The starting design is a nanobody that sits against a largely helical patch on a PIN domain from Gammaproteobacteria. Every structure and binding effect here is a prediction; nothing has been measured.

Target: MIDYILDTNICIYVVKKKPITAFSRFSHIPSCHMAISVITYGELLYGANKSQYRHKSLSVLNNFIALTQVIQIDKNVAKHYGEIKADLSKKGQIISDNDLWIAAHVRSLDATLVSNNLKEFERVQGLKTENWVE

Starting nanobody: QVQLQESGGGLVQAGGSLRLSCAASGSTYSIYYAGWYRQAPGKQRELVAAINVLDMTGYANSVKGRFTISRDNAANTVYLQMNSLKPEDTAVYYCNVALRITRSITENYWGQGTQVTVSS

Modelled complex:
Amino acid sequence: MIDYILDTNICIYVVKKKPITAFSRFSHIPSCHMAISVITYGELLYGANKSQYRHKSLSVLNNFIALTQVIQIDKNVAKHYGEIKADLSKKGQIISDNDLWIAAHVRSLDATLVSNNLKEFERVQGLKTENWVE
Amino acid sequence: QVQLQESGGGLVQAGGSLRLSCAASGSTYSIYYAGWYRQAPGKQRELVAAINVLDMTGYANSVKGRFTISRDNAANTVYLQMNSLKPEDTAVYYCNVALRITRSITENYWGQGTQVTVSS
């Protein structure tokens, strides 16, 4: 089963090996237990496509994806998205739309979101989180 | 059953080189991840170099450019080439190896450690 879903920044830290401990933690987990959201994949593709070293950046991204998996959004994720957005709106607490989709995706799978920026994600009720970058 | 045999440590003068080896025996499973850690007296164990199944490598800032991690899959062995050694590199070096047992199961093993001493 998928235990960990990595956000965009964590993926970048793993790829760059800064810190090396993020790379180590990623490498100790079997690939079938890790994933990234298709939303995160889109953000990584955007970064690679706008890089002045586009071809190299895309090649690096493809190698990284080979060590994990990209997971799709379905109706159940959309249900979590609607619930989370309504709850945060009642509290006057706004997070970006991409982060909202990622949080919904992770919660729908009862997985743990790995992020180095937990302040926004702590607002989402029922979302498990870890920080692999201290 | 699985045993890690570290070798290649010893005493060397500053500026010298050593090559550490870590061989996994008692298993036919391949190395999925390997890391070299070091621990000096009174210090916490620190990761200095790591390599994965795709030969992606990473290094601590303190050793980058001086140390090179590599592996030989046929021998199930991981190497640490240590060049331009400094007295600050003096430590017990441990290998950590993850073997892939199944697609969803890996098992971690630690070596017993090998002493590296760099004299000034």
């Amino acid at each position: 089963m998928i235990d960990y879903i990595l956000d965009t920044n964590i993926c970048i830290y793993v790829v760059k090996k800064k810190p090396i401990t993020a790379f180590s933690r990623f490498s100790h987990i079997p690939s079938c237990h890790m994933a990234i959201s298709v939303i995160t994949y889109g953000e990584l593709l955007y970064g690679a496509n706008k890089s002045q070293y586009r071809h190299k950046s895309l090649s690096v991204l493809n190698n990284f994806i080979a060590l994990t998996q990209v997971i799709q959004i379905d109706k159940n994720v959309a249900k979590h998205y609607g619930e989370i957005k309504a709850d945060l709106s009642k509290k006057g607490q706004i997070i970006s739309d991409n982060d909202l989709w990622i949080a919904a995706h992770v919660r729908s799978l009862d997985a743990t979101l790995v992020s180095n920026n937990l302040k926004e994600f702590e607002r989402v009720q029922g979302l498990k989180t870890e920080n692999w970058v201290e | 059953q699985v045993q890690l045999q570290e070798s290649g440590g010893g005493l060397v003068q500053a500026g010298g080189s050593l090559r550490l080896s870590c061989a996994a025996s008692g298993s036919t499973y391949s190395i999925y991840y390997a890391g070299w850690y070091r621990q000096a007296p009174g210090k916490q164990r620190e990761l200095v170099a790591a390599i994965n199944v795709l030969d992606m490598t990473g290094y601590a800032n303190s050793v980058k450019g001086r140390f090179t991690i590599s592996r030989d899959n046929a021998a199930n062995t991981v190497y640490l080439q240590m060049n331009s050694l400094k007295p600050e590199d003096t430590a017990v070096y441990y290998c950590n190896v993850a073997l892939r047992i199944t697609r969803s199961i890996t098992e971690n093993y630690w070596g017993q450690g090998t002493q590296v001493t760099v004299s000034s």

Numbering is sequential along each chain, not by antibody convention. In CDR1, Y33 hydrogen-bonds to target S24 and lies against target S27 and H28. CDR2 gathers around target F23, while framework L47 meets target I20. In CDR3, N96 and N108 hydrogen-bond to target H28, and the S104 backbone bonds to target H33. All swaps are in the nanobody, each made on the best design so far, called the parent.

## Design 1: Y59K, N96Y

What is the expected affinity change for Y59K with N96Y?

Result: A decrease. In the parent, CDR2's Y59 grazes target I20, and N96 hydrogen-bonds to target H28. The variant has no reliable bound structure, and this design alone cannot separate the swaps.

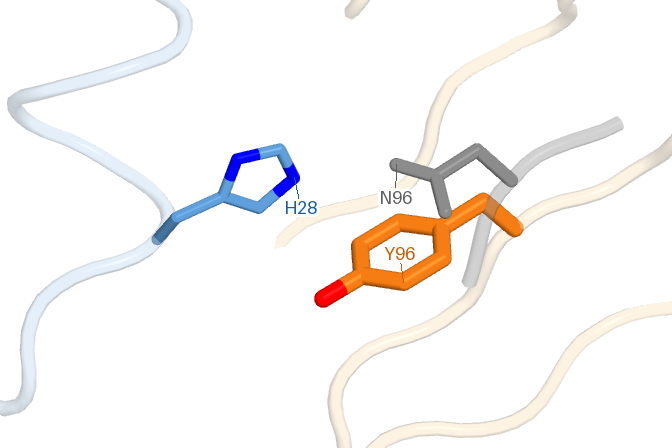
N96Y beside target H28, with the old side chain gray, the new one orange and the target blue. Only one of the repeated predictions is pictured each time, with dashes for its possible hydrogen bonds; the text follows the consensus of the predictions, so the two can differ.

## Design 2: N108H

What's the predicted effect of N108H on binding?

Result: Negative. N108 hydrogen-bonds to target H28. Histidine is polar too, but its larger ring may not reproduce asparagine's geometry; its placement is too uncertain to check.

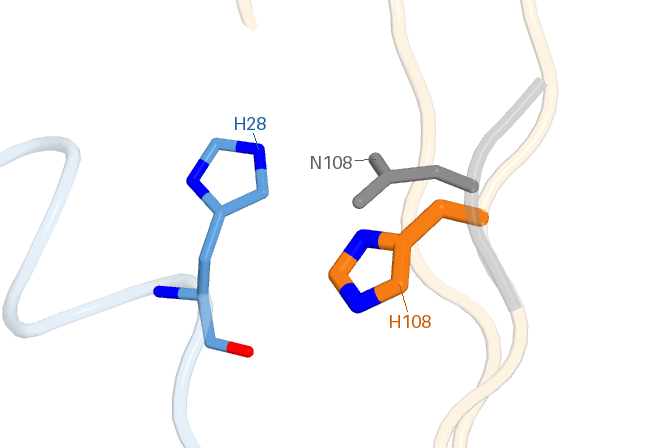
N108H beside target H28.

## Design 3: A50F, M56F, T57Y, Y59L

How is a design with A50F, M56F, T57Y and Y59L predicted to bind?

Result: More weakly than the parent. Originally, A50 and M56 rest against target F23, with M56 also reaching target K17. T57 and Y59 skim target K17 and I20, respectively. The new rings may crowd CDR2, though no dependable structure confirms this.

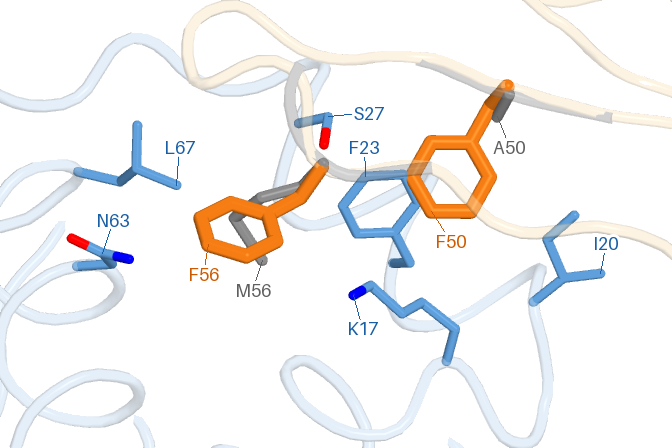
M56F and A50F laid onto the parent's pose, with target K17, I20, F23, S27, N63 and L67.

## Design 4: R103M, T106D

What should R103M with T106D do to computed affinity?

Result: Lower it. Both CDR3 residues start with faint contacts, R103 to target P30 and C32, T106 to target H28 and P30. The swaps shift the loop's charge toward negative, but with the new pose uncertain, the contacts don't explain the loss.

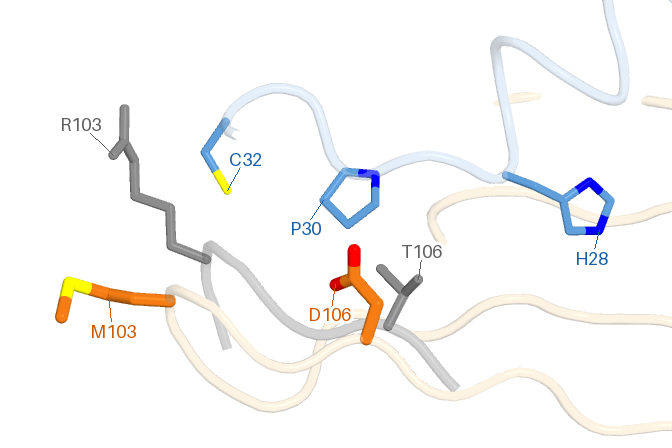
R103M and T106D near target H28, P30 and C32.

## Design 5: R103Y

What's the effect of R103Y on modelled binding?

Result: Negative. An aromatic ring replaces a flexible, charged side chain that only brushes target P30 and C32. The variant cannot be placed with confidence, so the cause stays open.

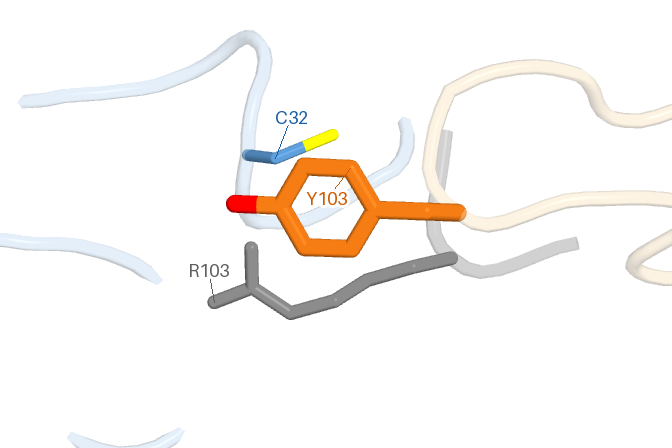
R103Y near target C32.

## Design 6: N96Y

How is N96Y alone expected to bind, compared with the parent?

Result: More weakly. The swap hurts even without Y59K. Tyrosine may fit poorly where the compact asparagine bonds to target H28, although no trustworthy pose emerges. The starting design remains the parent.

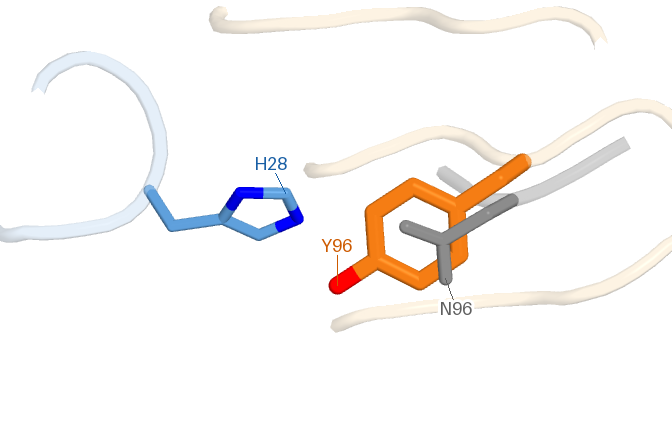
N96Y beside target H28.

## Design 7: M56W

What affinity change is predicted for M56W?

Result: An increase. Methionine contacts target K17 and F23; tryptophan keeps both and adds target V15, N63 and F64. Its broad ring probably covers more of this largely hydrophobic surface. This design becomes the parent.

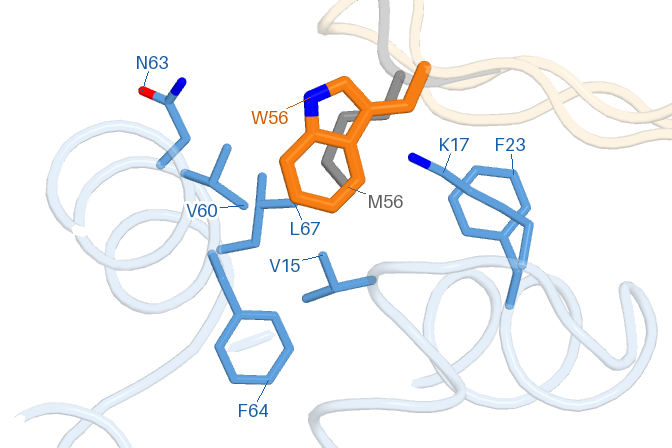
M56W among target V15, K17, F23, V60, N63, F64 and L67.

## Design 8: Y33F, N96R, A98G

What's the computed effect of Y33F, N96R and A98G on binding?

Result: Strongly negative. All three positions meet target H28 in the parent, A98 only lightly. The swaps remove the hydroxyl of Y33, a hydrogen-bond partner of target S24, and replace N96's amide with a long cation. No convincing pose remains, and no single swap can be blamed.

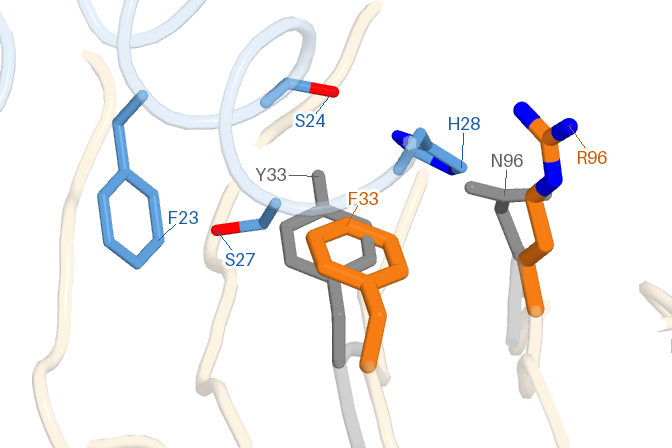
Y33F and N96R with target F23, S24, S27 and H28.

## Design 9: N96T

How does predicted binding with N96T compare with the parent's?

Result: It is much weaker. Threonine is polar, but shorter than asparagine and branched near the backbone. The new contacts are unresolved, yet tyrosine's loss here too suggests that asparagine's particular shape suits this spot beside target H28.

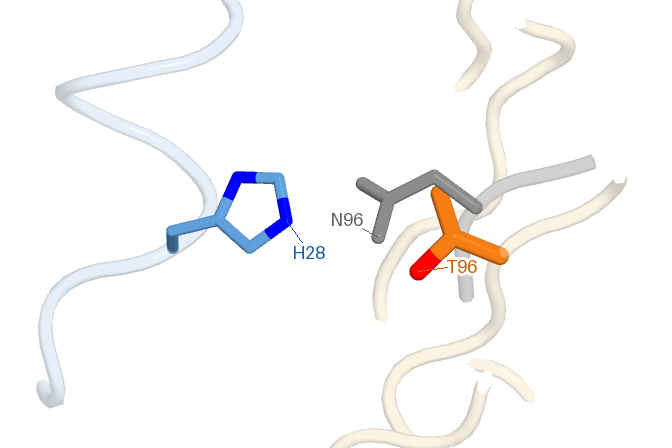
N96T beside target H28.

## Design 10: S30R, Y33F, I105T, T106I

What is the expected affinity change for S30R, Y33F, I105T and T106I?

Result: A decrease. F33 keeps tyrosine's packing and adds target F23, but loses the hydrogen bond to target S24. I106 settles against target P30, which T105 only grazes, and R30 finds no steady partner. Keeping a bulky ring without its hydrogen bond may be the cost, though no swap is isolated.

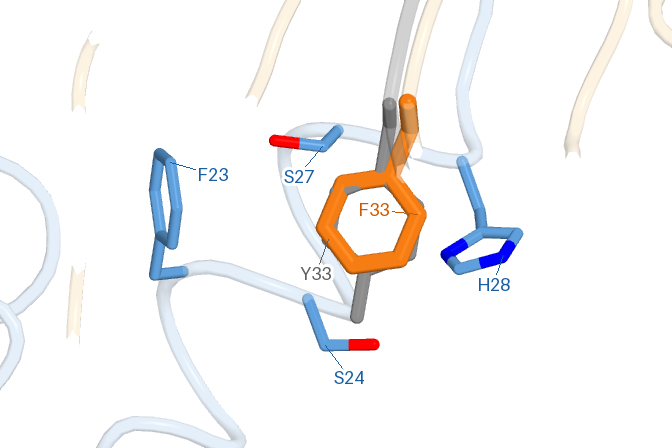
Y33F with target F23, S24, S27 and H28.

## Design 11: Y32Q, R103P

What's the predicted effect of Y32Q with R103P?

Result: Positive. In CDR1, Y32 leans on target S27, whereas glutamine hydrogen-bonds to that residue's backbone. P103 gives up the backbone bonding that this parent's R103 makes with target S31 and C32. Elsewhere, T106 gains contact with target P30, and A50 loses target I20. The new bond or a stiffer CDR3 may outweigh the losses. Both swaps carry forward.

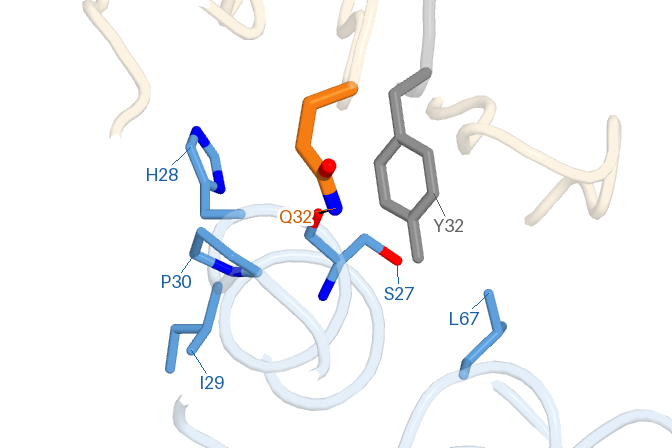
Y32Q with target S27, H28, I29, P30 and L67.

## Design 12: L54R, R100L, I105R

How is a design with L54R, R100L and I105R expected to bind?

Result: More tightly than the parent. In CDR3, R100 has no lasting contact, but leucine rests on target P30, a plausible nonpolar match. R54 keeps leucine's contact with target L67, position 105 still skims target P30, and N52 gains target S27. The credit cannot be divided, and all three swaps stay.

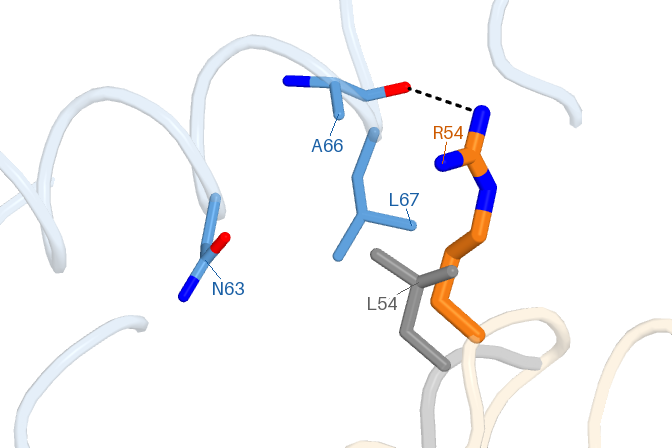
L54R near target N63, A66 and L67.

## Design 13: Y29G

What change in affinity is computed for Y29G?

Result: None to speak of. Neither residue holds a steady target contact at this CDR1 position, which probably explains why the ring is dispensable. The parent keeps Y29.

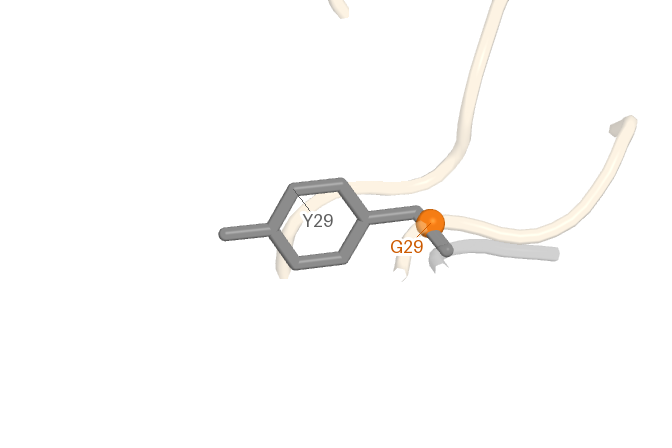
Y29G, with no target residue close enough to draw.

## Design 14: G58L, L100M

What's the effect of G58L with L100M on predicted binding?

Result: Strongly negative. CDR2's G58 lies just within reach of target K17, I20 and F23, where leucine may be too large. Methionine could also disturb L100's fit on target P30. Without a reliable structure, both remain guesses.

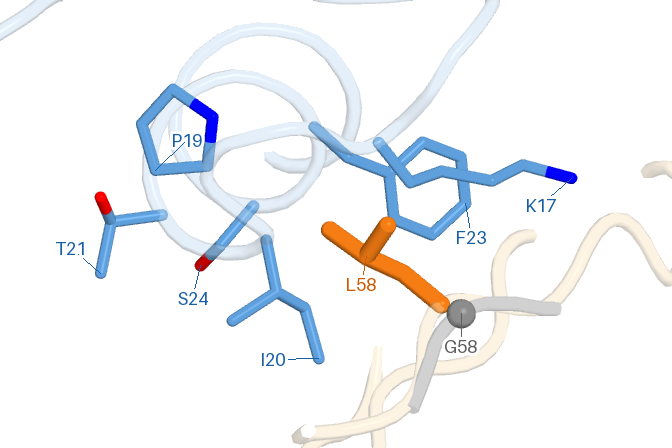
G58L laid onto the parent's pose, with target K17, P19, I20, T21, F23 and S24.

## Design 15: A50S, W56I, S104M

How does modelled binding with A50S, W56I and S104M compare with the parent's?

Result: It is far weaker. The parent's W56 spans target V15, F23, F64 and L67, A50 meets target F23, and the S104 backbone bonds to target H33. Shrinking the tryptophan and making the alanine polar could erode hydrophobic packing, but the swaps come together and the pose is uncertain.

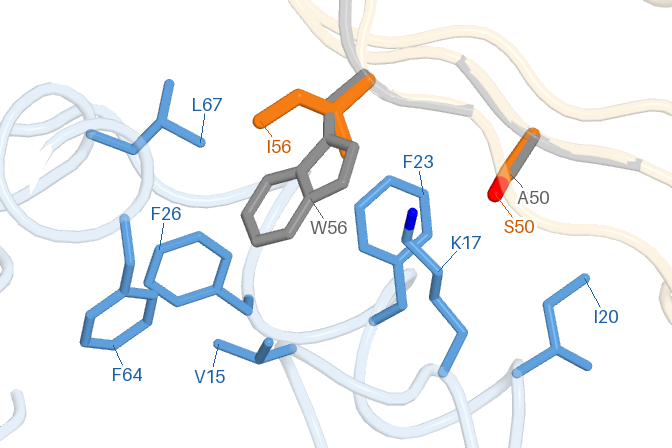
W56I and A50S laid onto the parent's pose, with target V15, K17, I20, F23, F26, F64 and L67.

## Design 16: Y33W

What is the expected affinity change for Y33W?

Result: A large decrease. Y33 fits against target S24, S27 and H28, hydrogen-bonding to the first. Tryptophan's wider ring may overfill that space, though there is no credible pose to inspect.

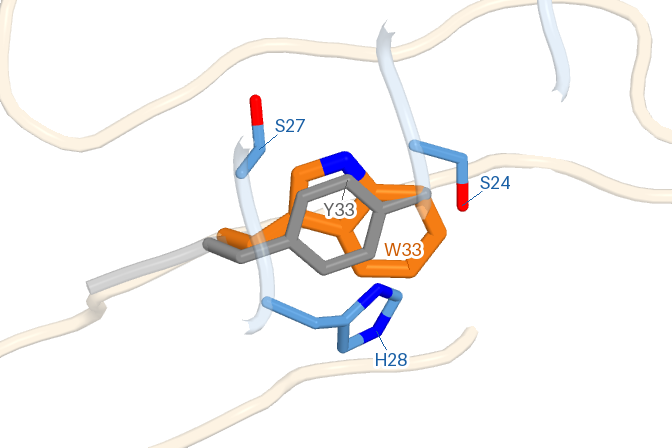
Y33W with target S24, S27 and H28.

## Design 17: S30R, Y33G, G58A, A98T

What's the predicted effect of S30R, Y33G, G58A and A98T on binding?

Result: Positive. G33 surrenders tyrosine's hydrogen bond and most of its contact. T98 now presses against target H28 and hydrogen-bonds to it, while N96 and N108 lose their bonds there. A58 nestles against target K17, I20 and F23, and R30 has no steady contact.

Elsewhere, Q32 gains target I29 and P30, A50 gains target S24, and W56 loses target V15. Removing the ring may let its neighbours settle closer, but no swap is tested alone. All four are kept.

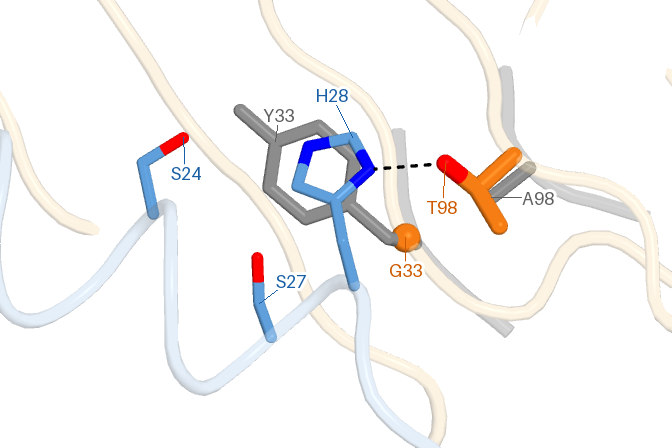
Y33G and A98T with target S24, S27 and H28.

## What this target wants

Design 17 is the best overall, with a confidently modelled interface and far better predicted binding than the start. It carries S30R, Y32Q, Y33G, L54R, M56W, G58A, A98T, R100L, R103P and I105R.

Final nanobody: QVQLQESGGGLVQAGGSLRLSCAASGSTYRIQGAGWYRQAPGKQRELVAAINVRDWTAYANSVKGRFTISRDNAANTVYLQMNSLKPEDTAVYYCNVTLLITPSRTENYWGQGTQVTVSS

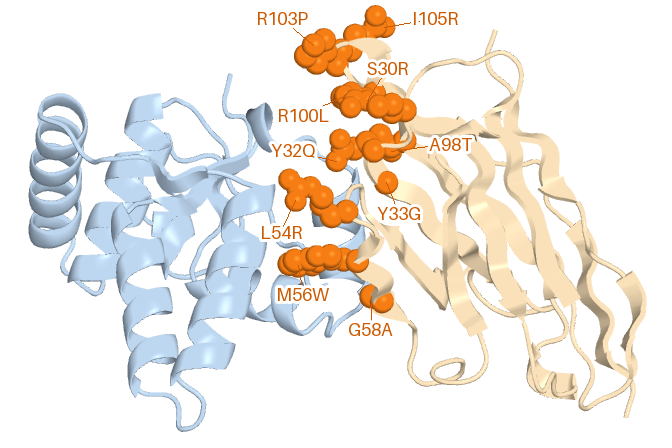
The final complex, with the target pale blue, the nanobody pale orange and side chains that differ from the start as orange spheres.

The predictions favor a broad aromatic at nanobody position 56, covering target F23, N63, F64 and L67; M56W is the only gain traced to a single swap. Nearby, they favor small nonpolar side chains, A50 and A58, against target F23, with L47 covering target I20 and T21.

Along target S27 to I29, they favor neutral polar partners: Q32 for the backbone and T98 for target H28, alongside glycine at nanobody position 33. L100 and T106 supply packing for target P30, and the S104 backbone holds target H33.

The predictions argue against tryptophan at nanobody position 33 and, from combined swaps only, against bulk at 50 or 58. They also favor keeping N96 and N108: every replacement tried fares worse, although neither retains its hydrogen bond to target H28 in the final design.